User: The target is small ribosomal subunit protein bS20 from Rickettsia bellii.

Target sequence: MANHSSAKKAARQTVKKTLVNKRRASAIKTFVKKVLHEINQGNKEEANSALVIAQSKIMQGVKKNIIKLNTASRKISKLSKKIKTMN

Starting minibinder sequence: DEDEEIDEIMDKLAKKALAKAGYELLKGGFFLPEDENTYDIMMLVVIDKNGKVKEFDADNATATFDKKTKTLTLTLKDGDETKILTATENQ

This is the structural model for those sequences.
Amino acid sequence: MANHSSAKKAARQTVKKTLVNKRRASAIKTFVKKVLHEINQGNKEEANSALVIAQSKIMQGVKKNIIKLNTASRKISKLSKKIKTMN
Amino acid sequence: DEDEEIDEIMDKLAKKALAKAGYELLKGGFFLPEDENTYDIMMLVVIDKNGKVKEFDADNATATFDKKTKTLTLTLKDGDETKILTATENQ
């Protein structure tokens, strides 16, 4: 049957859209990793600067529906708290 | 770049771990680091053995990756079931 399963067909379309969003996800990963890197280096000012960018990228992910708003808000809050608790 | 290598290993292991429960991973998953071995799952999309698409996020899934053993563990709440799926590089 040419249309074996609508779920399989929908899944193939989801994979195509996910590839477009992979570049957005990679940007989010990059800046989150930079925040954590600067935290690990003890560079509080640089970590704050990186967080501003990471938050922007995360919120772009929310706009594009690759992250739910509540999930994004929790991640941003966790990163902010880590910076606040730096010595 | 060690961080890029870790991301590739986690994507590979996520596919391997999910396959044990009959899930096909639609993409490499979206994991963001939280602590040394802990990752937030921002989005994880799979097809189950019945052909149904399922999505997981931080509300219903957690991930750990042990860099020393190169072992990924996914804890997924799929309906009323909790699945703990583990995969190790080279096994």
């Amino acid at each position: 049957m040419a249309n074996h399963s609508s779920a399989k067909k929908a899944a193939r379309q989801t994979v195509k859209k996910t590839l477009v969003n992979k570049r957005r996800a990679s940007a989010i990963k990059t800046f989150v990793k930079k925040v954590l890197h600067e935290i690990n280096q003890g560079n509080k000012e640089e970590a704050n600067s990186a967080l501003v960018i990471a938050q922007s990228k995360i919120m772009q992910g929310v706009k594009k529906n690759i992250i739910k708003l509540n999930t994004a808000s929790r991640k941003i809050s966790k990163l902010s708290k880590k910076i606040k608790t730096m010595n | 770049d060690e961080d890029e290598e870790i991301d590739e290993i986690m994507d590979k292991l996520a596919k391997k771990a999910l396959a044990k429960a009959g899930y096909e991973l639609l993409k490499g998953g979206f994991f963001l680091p939280e602590d040394e071995n802990t990752y937030d799952i921002m989005m994880l999309v799979v097809i189950d053995k019945n052909g149904k698409v399922k999505e997981f996020d931080a509300d219903n899934a957690t991930a750990t990756f042990d860099k020393k053993t190169k072992t990924l563990t996914l804890t997924l709440k799929d309906g009323d079931e909790t699945k703990i799926l583990t995969a190790t590089e080279n096994q």

Advisor: All structures and binding outcomes here are computed predictions, not measurements.

User: The first mutant changes the binder's Phe30 to Tyr, Val45 to Ile and Gly51 to Asn. Phe30 rests against target Ala25, Ile28, Lys29 and Ile67, while the others make little contact. Do these edits hurt binding?

Advisor: Yes, they hurt predicted binding, so the starting design remains the parent. Tyr30 keeps only target Ala25, Ile45 makes no lasting contact, and Asn51 hydrogen-bonds to target His4. The added hydroxyl may suit this largely nonpolar patch poorly, but its effect is not isolated.

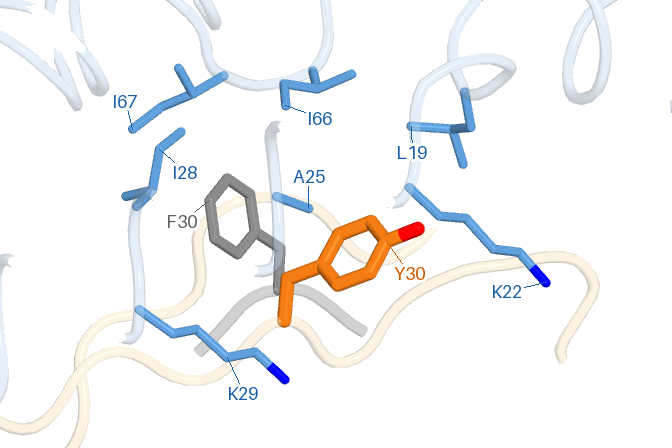
Phe30 to Tyr, with the old side chain gray, the new one orange, and target residues including Ala25, Ile28, Lys29 and Ile67 blue. The close-ups each come from a single predicted structure, whose polar contacts are dashed; the text counts only contacts that most of the models share.

User: Binder Pro33, in the second strand, touches target Val32, Lys33 and Leu36, and its backbone hydrogen-bonds to Lys75. Categorise Pro33 to Met: affinity-enhancing, affinity-reducing or affinity-neutral.

Advisor: Affinity-neutral in the predictions, so the parent stays. Methionine loses target Val32 but keeps the other contacts, which may be enough in this parent.

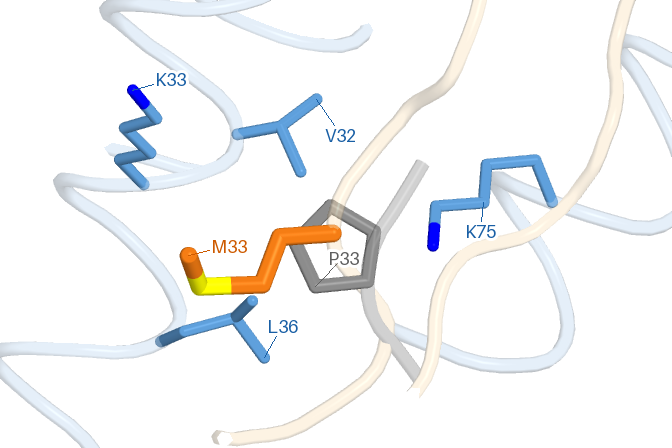
Pro33 to Met beside target Val32, Lys33, Leu36 and Lys75.

User: Binder Met43, in the third strand, lies against target Ile66. Statement: Met43 to Asn would impair recognition of the target. True?

Advisor: Not true; predicted recognition improves, and this mutant becomes the parent. Asn43 hydrogen-bonds to the backbone of target Ile66. A short amide may suit that exposed backbone, though the bond need not be the cause of the gain.

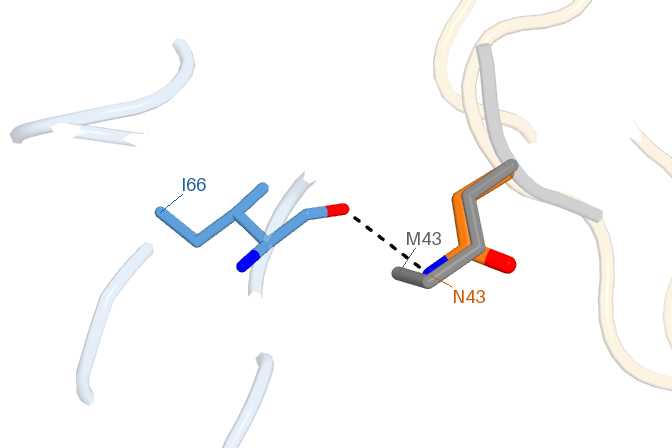
Met43 to Asn beside target Ile66.

User: In the new parent, Pro33 touches target Val32 and Leu36. Does Pro33 to Met hurt binding here?

Advisor: Yes, modelled binding weakens, and proline stays. Met33 keeps target Leu36 and the backbone bond to Lys75 but loses Val32, while binder Asp35 loses its salt bridge to target Lys82. The compact ring probably fits this surface more closely than a flexible chain.

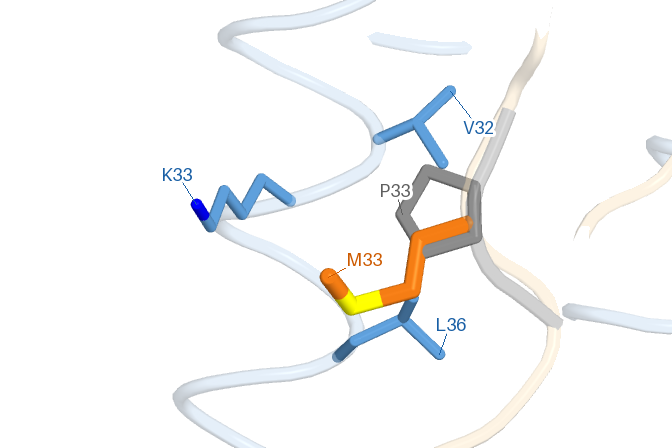
Pro33 to Met near target Val32, Lys33 and Leu36.

User: Next come binder Asp1 to Ser, Phe31 to Met and Thr38 to Val. Only Phe31 reaches the target, grazing Lys29. How would you categorise this mutant?

Advisor: Affinity-enhancing, as computed, and all three edits enter the parent. Met31 still only grazes target Lys29, and the others make no lasting contact. The contacts do not explain the gain, and no single edit can take the credit.

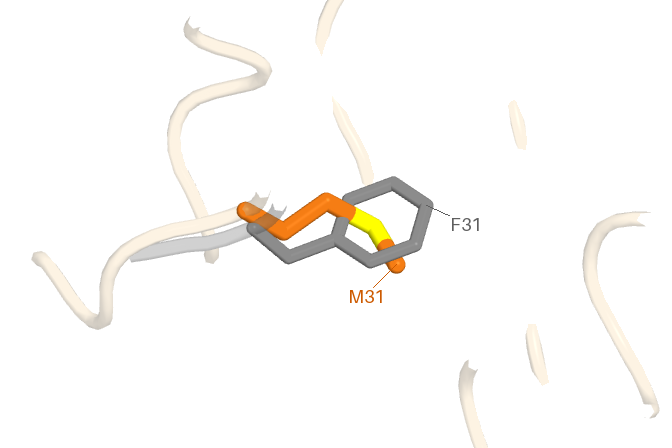
Phe31 to Met, with no target residue close enough to draw.

User: Binder Pro33 now contacts target Val32, Lys33 and Leu36, with its backbone bonded to Lys75. Statement: Pro33 to Met would impair recognition in this parent. True?

Advisor: True, predicted recognition is severely impaired, and the parent stays. No reliable bound arrangement emerges, so there are no new contacts to describe. The cost of this edit appears to depend on the surrounding sequence.

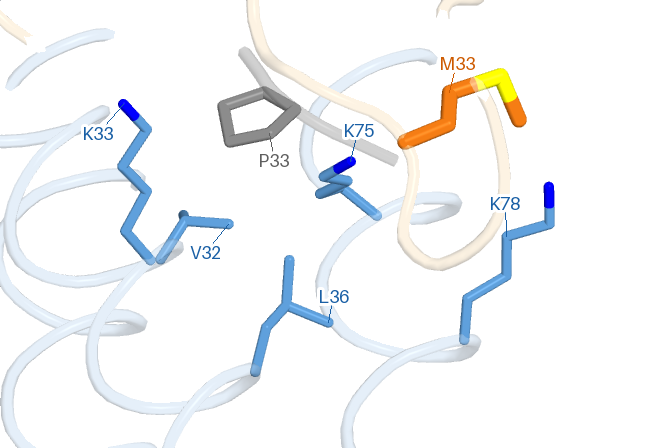
Pro33 to Met with target Val32, Lys33, Leu36, Lys75 and Lys78.

User: Binder Leu32 touches target Ile28, Lys29 and Lys75, Glu34 forms salt bridges with target Lys75 and Lys82, and Ala58 brushes target Thr71. Does combining Leu32 to Phe, Glu34 to Leu and Ala58 to Lys hurt binding?

Advisor: Yes, predicted binding falls sharply, and the edits are dropped. The binder shifts, with Phe32 meeting target Val32, Ile58, Ile67 and Lys75. Leu34 cannot form salt bridges, and Lys58 puts a positive charge near target Arg74. Added bulk and poorer charge matching could both contribute.

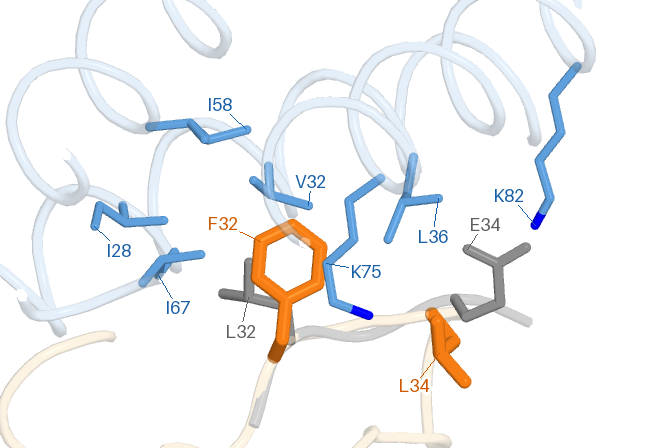
Leu32 to Phe and Glu34 to Leu among target residues including Val32, Ile58, Lys75 and Lys82.

User: Binder Gly29 sits in a loop with no lasting target contact. Does Gly29 to Pro enhance affinity, reduce it or leave it alone?

Advisor: It enhances predicted affinity and joins the parent. Pro29 makes no lasting contact either, so the contacts offer no explanation. Proline may stiffen the loop leading into the binder's second strand.

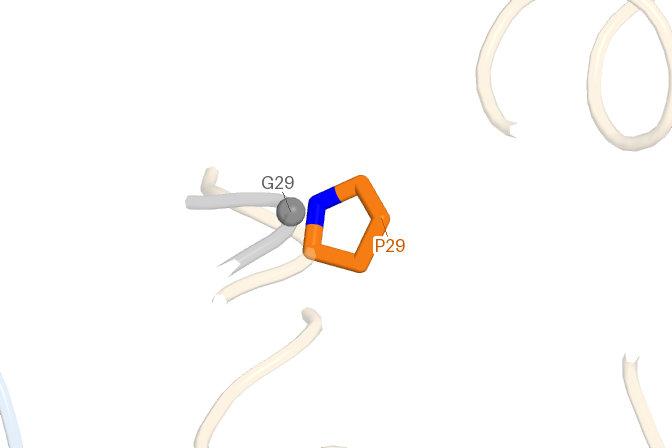
Gly29 to Pro, with no target residue near enough to show.

User: Binder Asp40, in the third strand, forms salt bridges with target Lys75 and Lys78. Statement: Asp40 to Glu would impair recognition. True?

Advisor: Not true; modelled recognition stays steady, and the parent keeps aspartate. Glu40 pairs with the same lysines, although binder Glu34 loses its bridges to target Lys75 and Lys82. Either acid seems able to serve this positively charged patch.

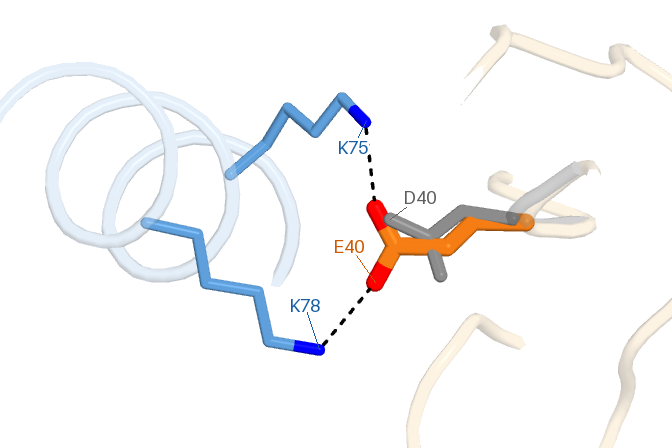
Asp40 to Glu beside target Lys75 and Lys78.

User: Binder Asp3 grazes target Lys33, Leu32 touches target Ile28, Lys29 and Lys75, and Met42 touches target Ile67, Thr71 and Lys75. Do Asp3 to Glu, Leu32 to Phe and Met42 to Pro together hurt binding?

Advisor: Yes, they are predicted to hurt it greatly, so none is kept. Glu3 gains a salt bridge to target Lys33, Phe32 trades target Lys29 for Val32 and Ile58, and Pro42 retains only target Ile67. Binder Pro33 loses its backbone bond to target Lys75. Aromatic bulk or a proline within the third strand may distort the fit.

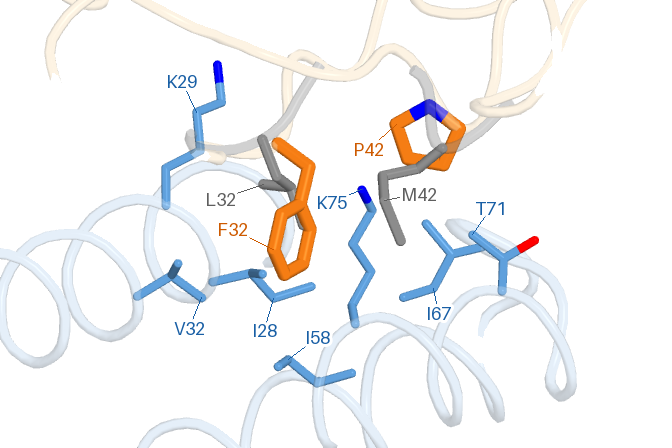
Leu32 to Phe and Met42 to Pro with target residues including Ile28, Val32, Ile67 and Lys75.

User: Binder Asp59, in a loop, forms a salt bridge with target Arg74. Categorise Asp59 to Glu.

Advisor: Affinity-neutral by prediction, leaving the parent as it is. Glu59 keeps the bridge and also leans against the arginine. Charge probably matters more here than side-chain length.

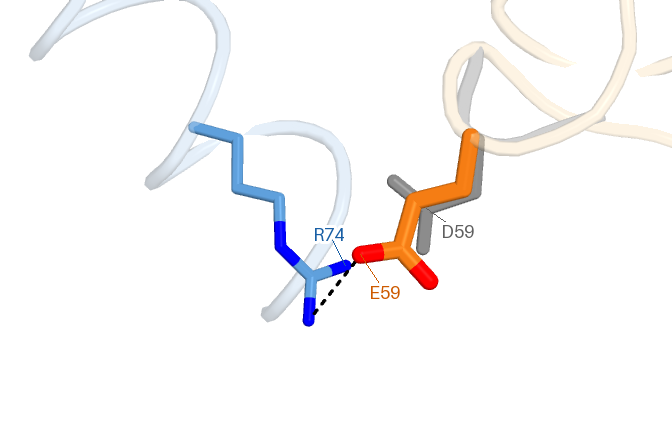
Asp59 to Glu beside target Arg74.

User: Binder Asn43 hydrogen-bonds to the backbone of target Ile66. Statement: Asn43 to Ser would impair recognition. True?

Advisor: Not true; recognition is expected to hold steady, and asparagine stays. Ser43 loses the bond and only brushes target Ile66, suggesting that this parent does not depend on that bond.

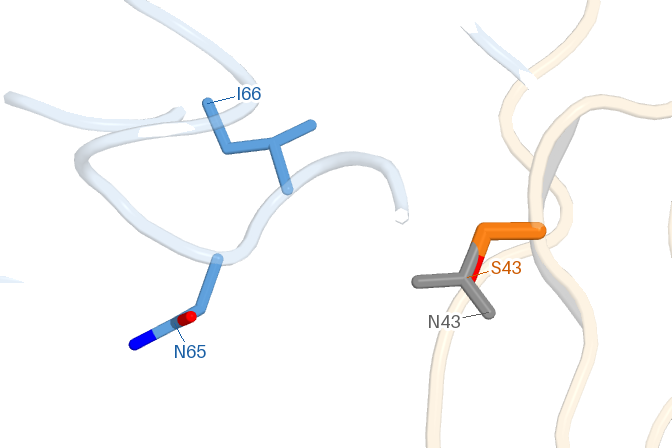
Asn43 to Ser near target Asn65 and Ile66.

User: Binder Leu32 sits in the second strand against target Ile28, Lys29 and Lys75. Does Leu32 to Met alone hurt binding?

Advisor: Yes, it hurts computed binding, so leucine stays. Met32 keeps target Lys75 but exchanges Ile28 and Lys29 for Val32, and binder Pro33 loses target Leu36. Both side chains are hydrophobic, so leucine's branched shape probably matters.

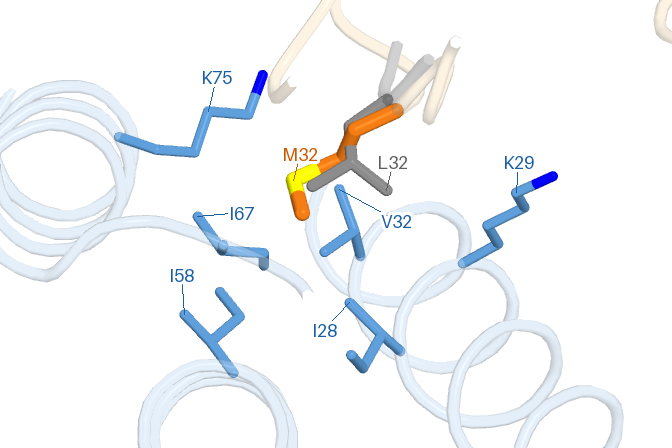
Leu32 to Met among target residues including Ile28, Lys29, Val32 and Lys75.

User: Binder Asn43 to Met restores the original residue in place of the amide bonded to target Ile66. Which category does it fall in?

Advisor: Affinity-neutral, as modelled, and the parent is unchanged. Met43 only skims target Ile66, and binder Lys27 loses its hydrogen bond to the backbone of target Asn65. Asparagine's earlier advantage does not show in this parent, and the contacts do not say why.

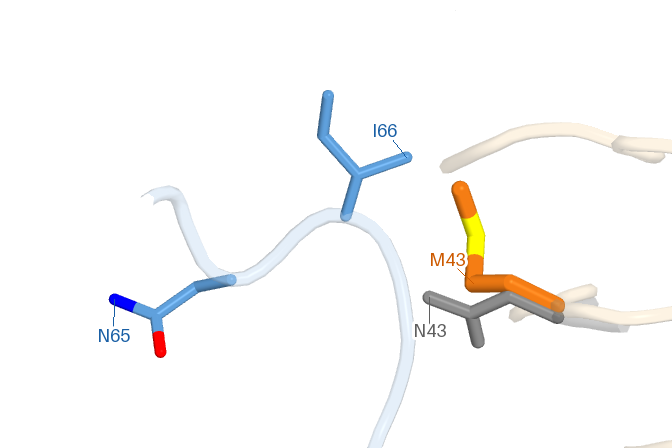
Asn43 to Met near target Asn65 and Ile66.

User: Binder Met31, in the second strand, makes only glancing contact with target Lys29. Statement: Met31 to Leu would impair recognition. True?

Advisor: Not true; predicted recognition is about the same, and methionine stays. Leu31 has the same glancing contact, so a similarly sized nonpolar residue probably changes little.

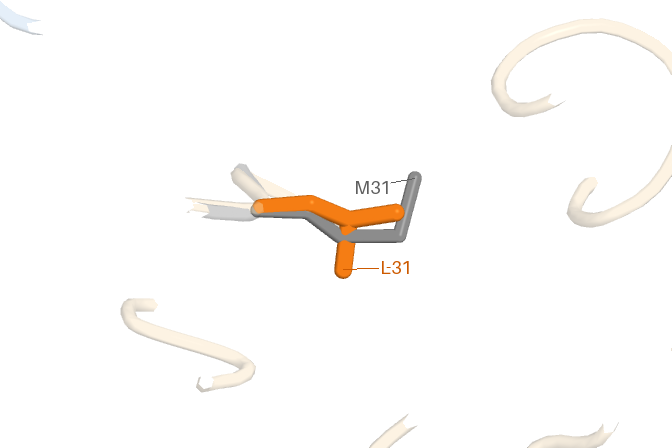
Met31 to Leu, with no target residue close enough to draw.

User: Binder Leu32 touches target Ile28, Lys29 and Lys75, Glu34 pairs with target Lys75, Lys78 and Lys82, and Ala58 brushes target Thr71. Do Leu32 to Lys, Glu34 to Asp and Ala58 to Leu hurt binding?

Advisor: Yes, predicted binding is far weaker, and the parent stands. Lys32 touches target Ala25, Ile28 and Lys29, Asp34 keeps the salt bridges, and Leu58 meets target Thr71, Arg74 and Lys75. The binder shifts, and its Phe30 loses target Ala25 and Ile28. A positive charge in a nonpolar patch flanked by lysines is a plausible cause, though not an isolated one.

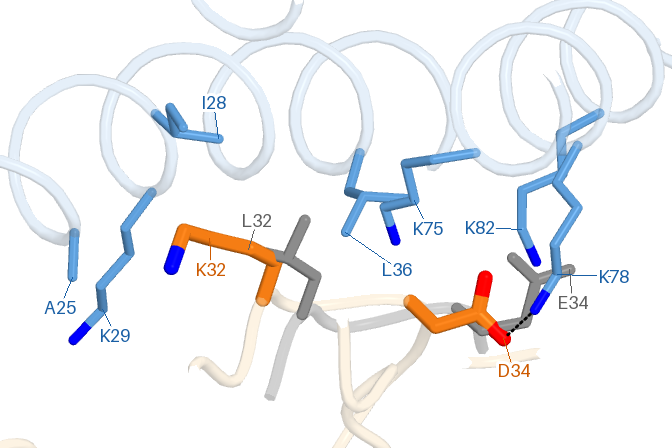
Leu32 to Lys and Glu34 to Asp with target residues including Ile28, Lys29, Lys78 and Lys82.

User: Returning to binder Met31 and its light contact with target Lys29, categorise Met31 to Trp.

Advisor: Affinity-reducing in the predictions, so it is not kept. Trp31 still hardly reaches target Lys29, while binder Asp3 and Asp7 gain salt bridges to target Lys33 and Lys29, respectively. These contacts do not account for the loss.

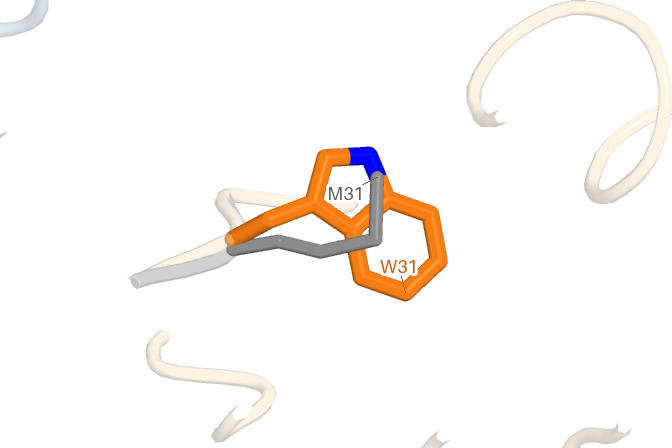
Met31 to Trp, with no target residue near enough to show.

User: Binder Leu32 and Met42 cover the patch around target Ile28, Ile67 and Lys75, and Glu34 pairs with target Lys75, Lys78 and Lys82. Statement: Leu32 to Gln, Glu34 to Tyr and Met42 to Val would impair recognition. True?

Advisor: True, modelled recognition is greatly impaired, and the parent stays. Gln32 keeps leucine's contacts and hydrogen-bonds to the backbone of target Ala25 and Lys29. Tyr34 lies against target Lys78 and Lys82 without salt bridges, Val42 loses target Lys75, and binder Phe30 loses target Ile28, Lys29 and Ile67. The new hydrogen bonds probably cannot offset the lost packing and charge pairing.

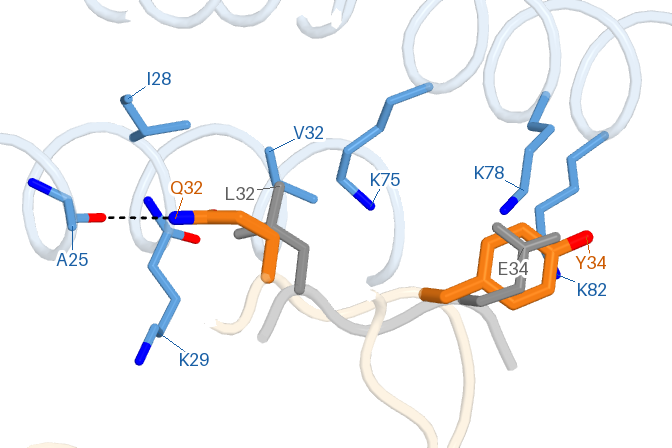
Leu32 to Gln and Glu34 to Tyr with target residues including Ala25, Lys29, Lys78 and Lys82.

User: Which design is best overall?

Advisor: The current parent, which is predicted to bind far better than the starting design and has a confidently modelled interface. It carries Asp1 to Ser, Gly29 to Pro, Phe31 to Met, Thr38 to Val and Met43 to Asn.

Final sequence: SEDEEIDEIMDKLAKKALAKAGYELLKGPFMLPEDENVYDIMNLVVIDKNGKVKEFDADNATATFDKKTKTLTLTLKDGDETKILTATENQ

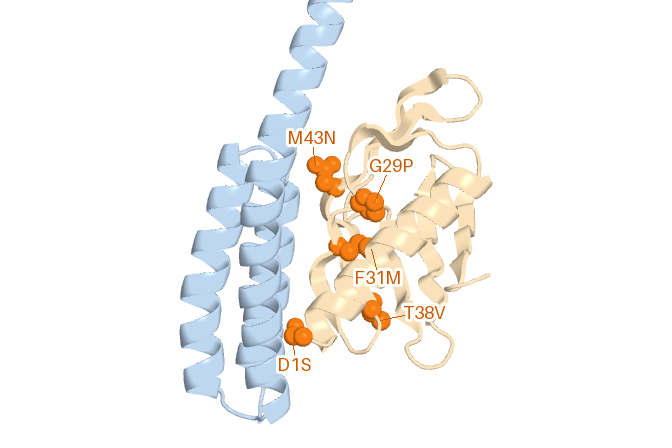
The whole final complex, with the target pale blue, the binder pale orange and side chains that differ from the start as orange spheres.

User: What does this target want from a binder?

Advisor: The predictions favor a closely fitted nonpolar core. Binder Phe30 and Leu32 cover the helix around target Ile28 and Lys29, Pro33 meets target Val32 and Leu36, and Met42 lies against target Ile67, Thr71 and Lys75. Single edits support branched leucine at 32 and compact proline at 33, while the evidence for Phe30 and Met42 comes from combined edits.

Around that core, they favor acids facing the target's positive charges: binder Glu34 and Asp40 at the cluster of target Lys75, Lys78 and Lys82, and Asp59 at target Arg74. Either acid serves at 40 and 59. Proline is favored at binder loop position 29, and position 43 accepts asparagine, serine or methionine in the final design.

They disfavor methionine at binder positions 32 and 33 and tryptophan at 31. With less certainty about each edit, they also argue against tyrosine at 30, aromatic or polar residues at 32, removing the charge at 34, proline or valine at 42, and a positive charge beside target Arg74.